A binder for this site had to cover a small hydrophobic patch ringed by arginines and acidic residues, and so to bury nonpolar surface in the midst of charges that prefer water. The target was an M67 family metallopeptidase from an Acidobacteriota bacterium, or possibly one domain of it. All structures and binding outcomes here were computed, and none was tested by experiment.

Target sequence: MRVRRAVIDAIVEQARRERPLECCGLLIGTGDEVIQSRAARNARASAVAYLVDPRDHFDAIRDARAKGLSVVGAYHSHPRSPAQPSETDIREANDPDFIHVIVSLANEEPQVAAFRMNDGQAIGLPLAIVD

Starting sequence of the 73-residue minibinder: MNLSKKTVKRLISSFSKVVDLKEKGEYGGDEDNREYLDQLQFLIDDAEEKPEENKEDIKKLKELYSRQSKFVQ

Co-folded model of the target and the binder:
């Protein structure tokens, strides 16, 4: 998958700003290309769990369609754990086409990883950051 | 607005999880309960453009609307 550097920078900045809570949001683009991000409220307001607020998900869909784009995935942060999906993340995923991006702040240098999830398994996606 | 079936099902799942949290007293978000209700109404209206095709989704959305309306005053 391809993602613009500005998107990665925005996600990392949001993750740092919202620490120690998990941040989350939507990935906007086409297919395997992520062009924009949209920050969302975490309806759980938790350091160890997230739920993208459906109001922000709804608004992201509406706004993306106005630009001829779509919601292609979601992201969230791990303030203290690696950039790997949790067992719950994998179990609750039901769309093999949805891109999942995880930003870890467990180390000083942020770790960013991408996945697709299906049938109780996560598959790592090669992440190409483009300008 | 012609939302895909997959998109509608994701939104139904997401709204359901939030309403579940509110009913348990575990919701961590803000108190703008009217916005939730307005968006559910929009989804109902959109699904009703093809009522036979979207019968199951309409039923779920109306149930969520009813549950969410208890938080609006």
């Amino acid at each position: 998958m391809r993602v613009r550097r500005a998107v990665i920078d925005a996600i990392v900045e949001q993750a740092r700003r919202e620490r120690p809570l998990e941040c989350c949001g939507l990935l906007i683009g086409t297919g395997d290309e992520v062009i924009q991000s949209r920050a969302a409220r975490n309806a759980r307001a938790s350091a160890v769990a997230y739920l993208v607020d459906p109001r922000d998900h709804f608004d992201a869909i509406r706004d993306a369609r106005a630009k001829g784009l779509s919601v292609v995935g979601a992201y969230h942060s791990h303030p203290r754990s690696p950039a790997q999906p949790s067992e719950t993340d994998i179990r609750e995923a039901n769309d093999p086409d949805f891109i999942h991006v995880i930003v870890s702040l467990a180390n000083e240098e942020p770790q960013v990883a991408a996945f697709r999830m299906n049938d109780g398994q996560a598959i790592g996606l090669p992440l190409a950051i483009v300008d | 607005m012609n939302l895909s079936k997959k998109t509608v099902k994701r939104l139904i799942s997401s709204f359901s999880k939030v309403v579940d949290l509110k009913e348990k007293g575990e919701y961590g978000g803000d108190e703008d309960n009217r916005e939730y209700l307005d968006q559910l109404q929009f989804l109902i209206d959109d699904a009703e453009e093809k009522p036979e095709e979207n019968k199951e989704d309409i039923k779920k959305l109306k149930e969520l609307y009813s549950r969410q309306s208890k938080f609006v005053q």

The patch consisted of P54, F58 and I61 on a target helix that also carried R55, D59, R62 and R65. The binder met it with its first and second helices, while the loop between them reached toward target R41 and A43. Each design was made from the best one so far, called the baseline, and compared with it.

The first design carried L11->V in the binder's first helix and was predicted to be a weaker binder than the baseline. L11 had rested against target H57, F58 and I61, whereas valine only grazed I61. Valine is equally nonpolar but a carbon shorter, and it probably could not reach far enough to fill the space. Leucine stayed.

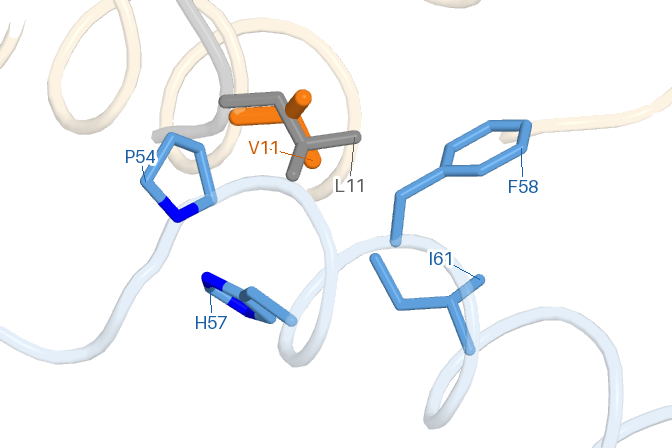
L11->V beside target P54, H57, F58 and I61, with the old side chain in gray, the new one in orange and target residues in blue. Dashes in these pictures mark polar contacts in a single prediction; the text goes by what most predictions agree on, which may be fewer bonds.

F15->W in the first helix, combined with D30->Q in the loop, was a predicted loss for binding. Tryptophan kept the contact with target P54 and extended to R55, but neutral glutamine gave up the salt bridges from D30 to target R41 and R55. Either the lost charge or the bulkier ring could have been responsible, and neither mutation was kept.

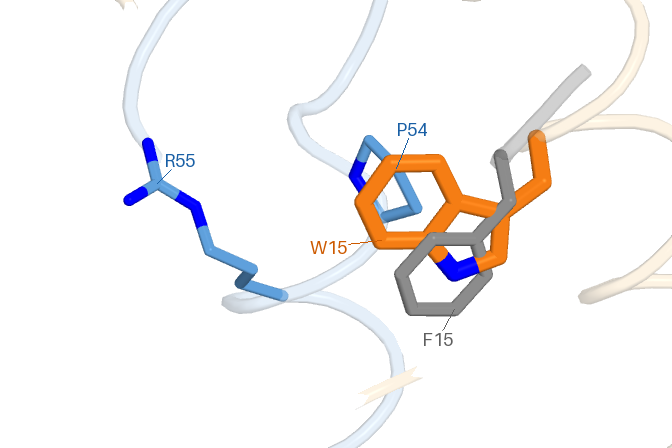
F15->W with target P54 and R55.

When M1->R was modeled at the binder's N-terminus, the stability of the complex was essentially unaffected. Arginine lost methionine's side-chain contact with target R65 but preserved the backbone hydrogen bond to it, and binder L3 came to lie against R65. A backbone bond requires no particular side chain, which may explain the tolerance. The baseline was unchanged.

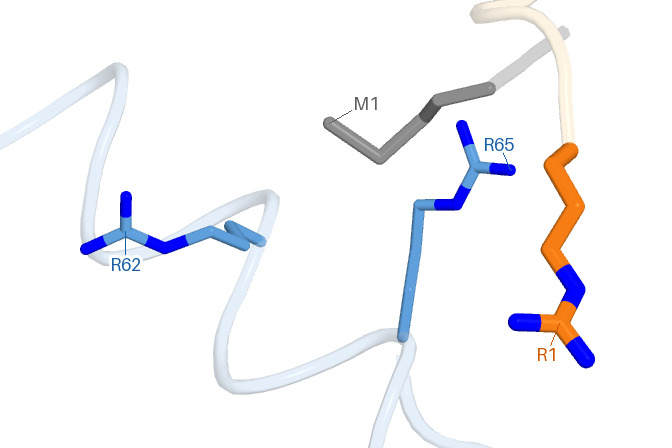
M1->R with target R62 and R65.

The pairing of G28->H in the loop with E35->I in the second helix was computed to be beneficial for binding. Histidine exchanged glycine's backbone hydrogen bond to target A43 for contact with A45. E35 had formed a salt bridge with target R55, but it had also held a negative charge near target D59. Isoleucine stayed against R55 with no such repulsion. This design alone could not divide the credit, and both mutations entered the baseline.

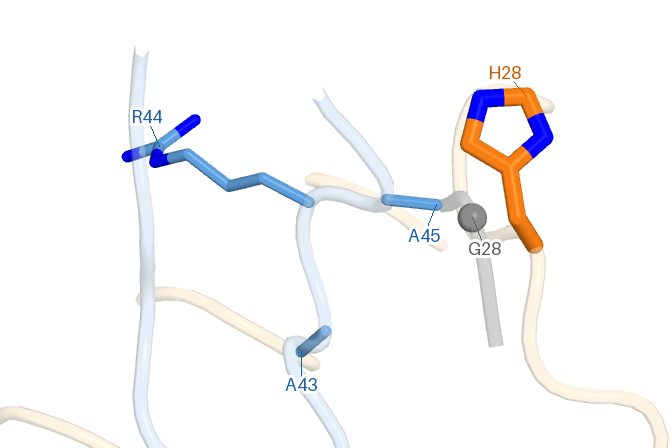
G28->H with target A43, R44 and A45.

Against this new baseline, the T7->E variant was predicted to be the stronger binder. Threonine, in the first helix, had touched target I61. Glutamate maintained that contact and added a salt bridge to target R65. Its methylene groups can cover nonpolar surface while its carboxylate reaches a charge beyond, which probably suited the edge of the patch. E7 was carried forward.

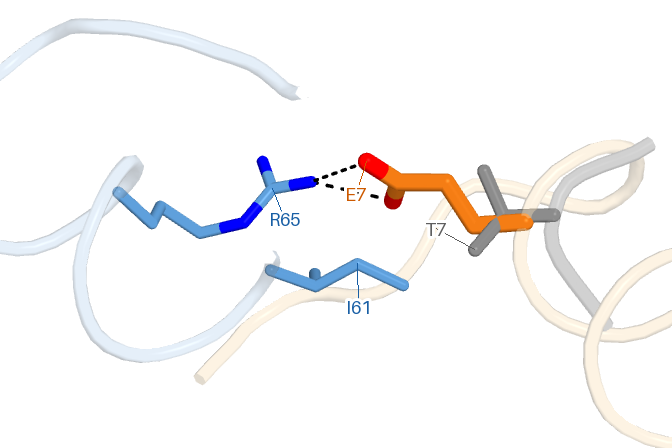
T7->E with target I61 and R65.

D32->A in the binder's loop was binding-neutral in the prediction. Aspartate had only brushed target R55, and alanine settled against it more closely. Although the acid lay near an arginine, it had formed no salt bridge, so there was apparently little to lose. The baseline retained D32.

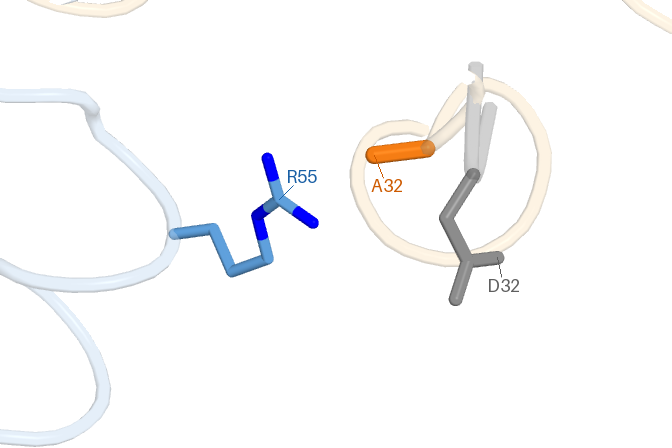
D32->A with target R55.

Modeling R10->Y in the first helix left the complex about as stable as before. Tyrosine lay against target H57, D95 and F98, just as arginine had, but could not reproduce the salt bridge to D95. The aromatic ring may have compensated by covering the same surface. With no clear advantage, the mutation was set aside.

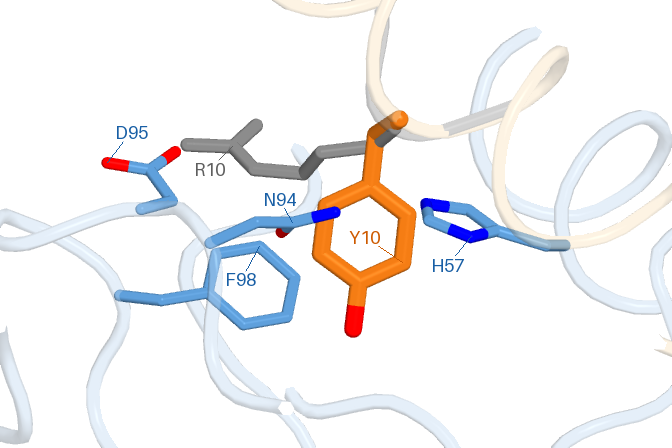
R10->Y with target H57, N94, D95 and F98.

For predicted binding, Y36->E in the second helix was inconsequential. Tyrosine had hydrogen-bonded to target D53 and R55 and leaned on P54 and R55, while glutamate kept only the contact with R55. The contacts did not explain why so much could be surrendered at so little cost. Y36 remained.

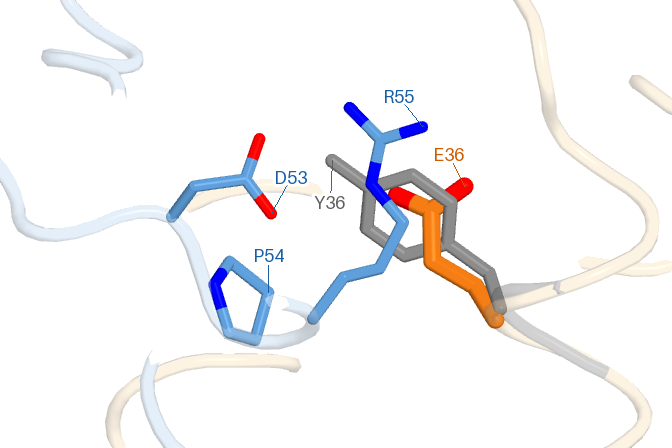
Y36->E with target D53, P54 and R55.

The I35->E variant, which restored the original residue while keeping H28 and E7, was predicted to bind more weakly than the baseline. The salt bridge to target R55 returned, and so did the like charge beside target D59. This reversion isolated position 35 and supported a role for isoleucine in the earlier gain. Repulsion and the cost of stripping water from a carboxylate probably outweighed the salt bridge, and I35 stayed.

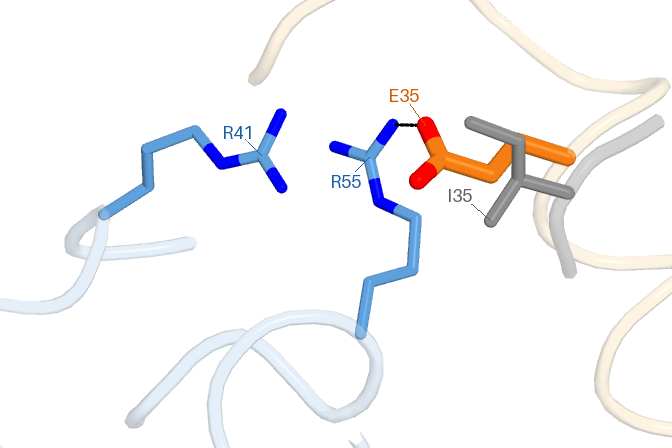
I35->E with target R41 and R55.

Y36->F was computed to be neutral for binding. Removing the hydroxyl eliminated the hydrogen bonds to target D53 and R55, while the ring still covered P54 and R55. Together with the glutamate variant, this suggested that those bonds contributed little, as often happens when water can supply equivalent ones. The baseline kept tyrosine.

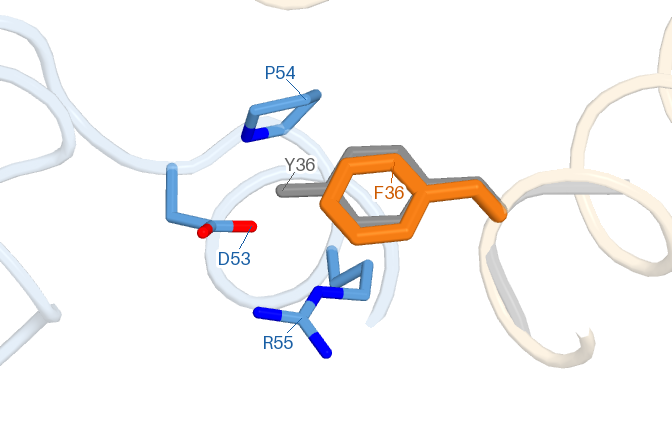
Y36->F with target D53, P54 and R55.

When L21->A was introduced in the first helix, the modeled complex was destabilized. In the baseline, leucine made only glancing contact with target A43, R44 and L51, and alanine made none that persisted. Farther away, binder K6 lost its salt bridge to target D95. The leucine may have mattered more than its light contacts implied, perhaps by steadying the binder's position, and it was retained.

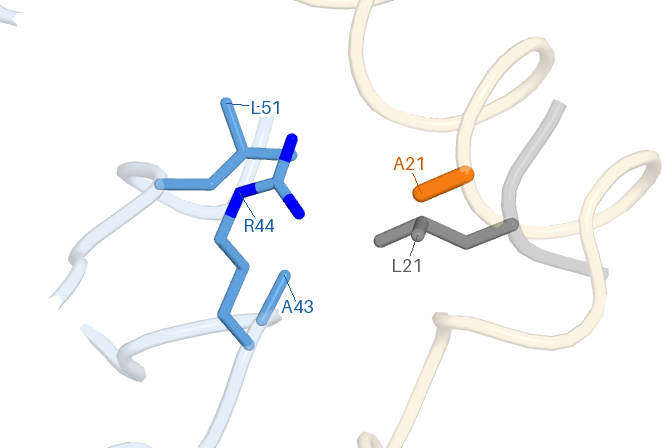
L21->A with target A43, R44 and L51.

Q39->F in the second helix was very harmful to predicted binding. Both residues lay against target R55 and F58, but only glutamine could hydrogen-bond to D59. Binder L43 also lost contact with target F58. A rigid ring probably left the target's carboxylate without a partner and disturbed the neighboring packing, so the mutation was rejected.

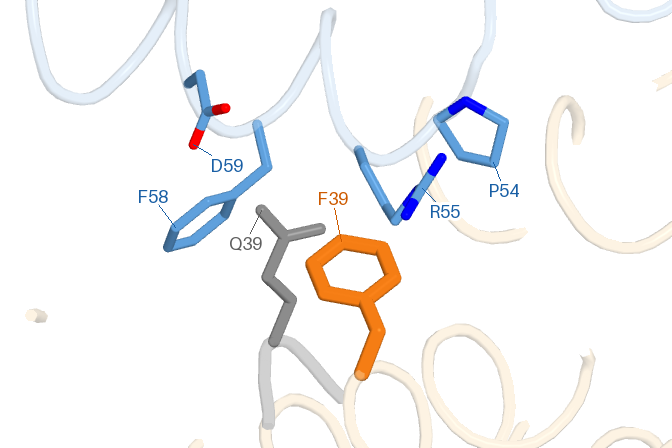
Q39->F with target P54, R55, F58 and D59.

A design with both K6->R and R10->Q in the first helix was predicted to bind about as well as the baseline. R6 kept lysine's salt bridge to target D95 but not that to D97. Q10 replaced a salt bridge to D95 with a hydrogen bond and still touched target F98, though no longer H57. New hydrogen bonds, from binder S13 to target N94 and from binder K17 to the backbone of target E92, may have offset the losses. Neither mutation was adopted.

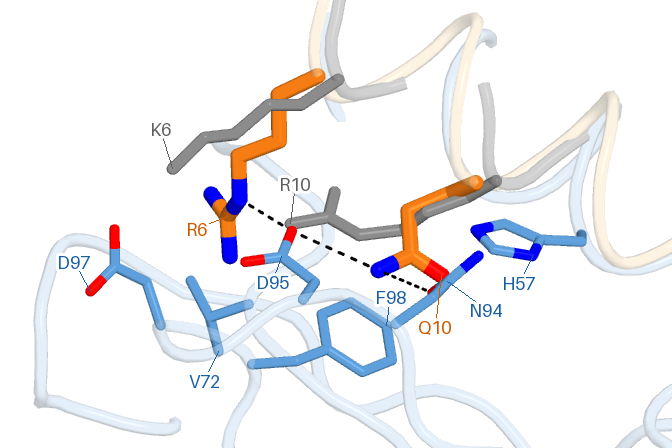
K6->R and R10->Q with target H57, N94, D95, D97 and F98.

F42->V in the second helix was neither a gain nor a loss in the prediction. The smaller valine still reached target F58, as phenylalanine had. Nonpolar contact evidently sufficed here without an aromatic ring. F42 stayed in the baseline.

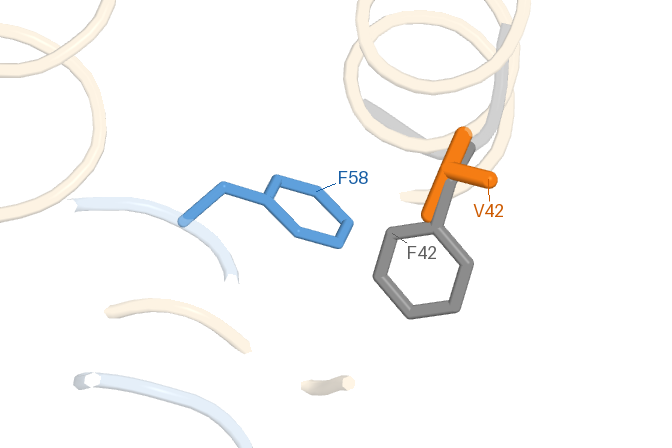
F42->V with target F58.

With Q39->R, the modeled complex was about as stable as the baseline. Arginine kept the contact with target F58 and replaced the hydrogen bond to D59 with a salt bridge, but it brought positive charge near target R62. Attraction and repulsion may have canceled. Glutamine was kept, although the contrast with phenylalanine supported the idea that D59 needed a polar partner.

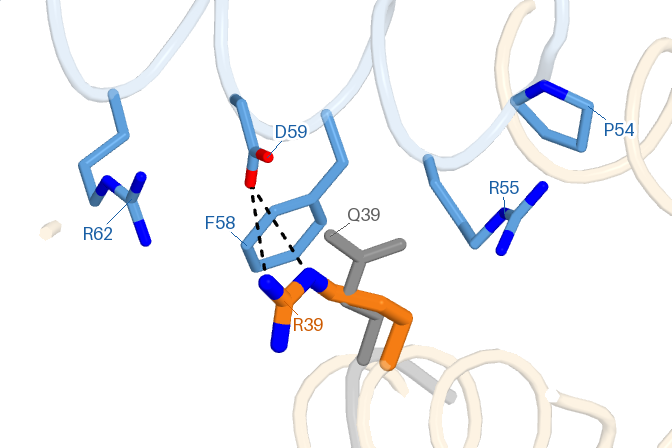
Q39->R with target R55, F58, D59 and R62.

L43->Y in the binder's second helix was computed to be severely harmful to binding. Tyrosine touched target F58 as leucine had, but binder Q39 lost its hydrogen bond to target D59, and binder S14 and V18 lost contacts with target V52 and L51, respectively. Changes spread over both helices suggested that the larger ring had shifted the binder on its site. Leucine was retained.

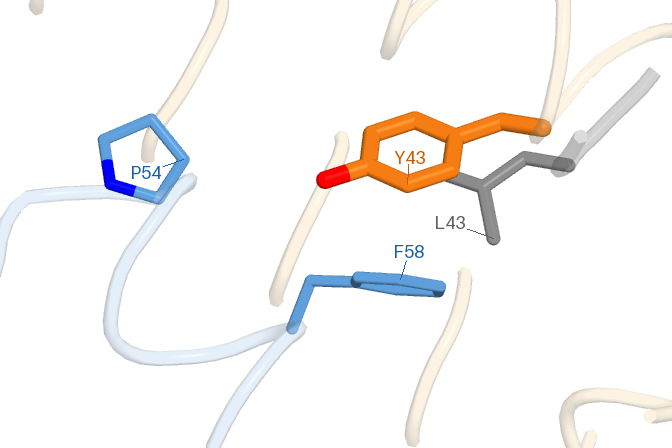
L43->Y with target P54 and F58.

Compared with the baseline, the L21->S variant was predicted to be the weaker binder. Like alanine, serine could not sustain leucine's light contacts with target A43, R44 and L51, and this time no other contact changed. Since a small polar and a small nonpolar residue both fell short, the missing bulk was the likely cause. L21 remained.

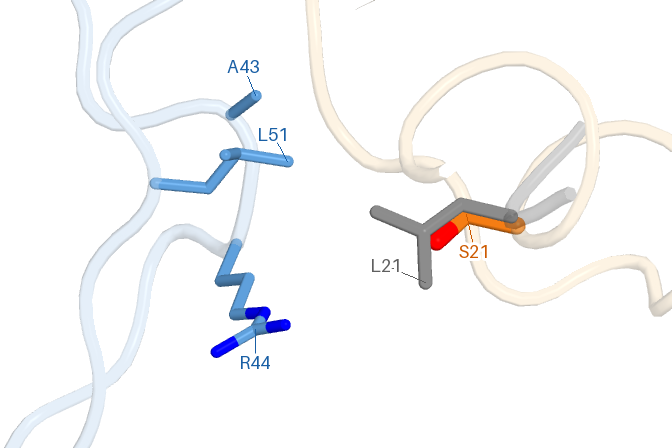
L21->S with target A43, R44 and L51.

S14->G in the first helix was a predicted gain for binding. Serine had hydrogen-bonded to the backbone of target V52 and pressed against P54, whereas glycine scarcely met P54. Elsewhere, the backbone of binder D32 gained a hydrogen bond to target R55, and binder V18 lost contact with target L51. The contacts did not fully explain the gain, particularly as glycine usually weakens a helix, but removing the side chain may have let the binder seat more comfortably. G14 joined the baseline.

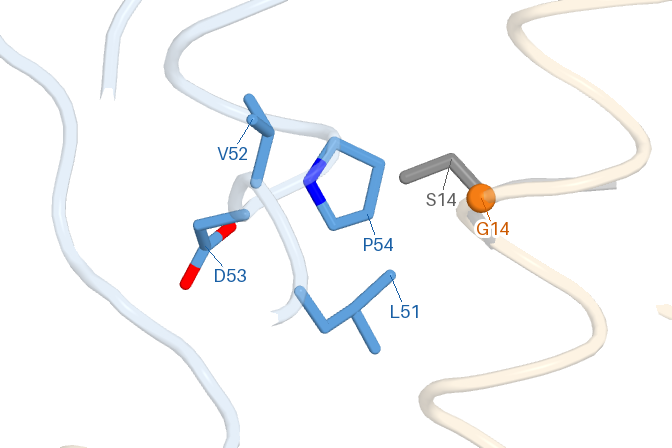
S14->G with target L51, V52, D53 and P54.

The best design thus carried T7->E, S14->G, G28->H and E35->I. It was predicted to bind far better than the starting design, and its interface was modeled with confidence.

Final sequence: MNLSKKEVKRLISGFSKVVDLKEKGEYHGDEDNRIYLDQLQFLIDDAEEKPEENKEDIKKLKELYSRQSKFVQ

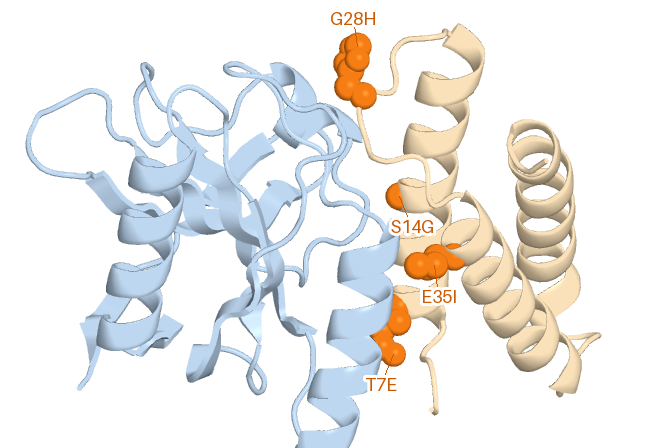
The final complex, with the target in pale blue, the binder in pale orange and side chains that differ from the start as orange spheres.

The predictions favored a closely fitted nonpolar center over target P54, F58 and I61. On the binder, this meant leucine at 11, where valine seemed too short, and at 43, where tyrosine seemed too large, with glycine at 14 beside P54. Leucine was also preferred to small residues at 21, near target R44. Binder F15 and the D30 salt bridges belonged to the final interface, though their separate contributions, like that of H28, were unresolved.

Around that center, the predictions favored polar groups matched to all their neighbors: glutamate at binder position 7 for target R65, glutamine or arginine at 39 for target D59, and isoleucine at 35 against target R55. Binder positions 1, 6, 10, 32, 36 and 42 tolerated the substitutions tried. The changes to avoid were an acid at 35, a shortened side chain at 11 or 21 and, above all, an aromatic ring at 39 or 43.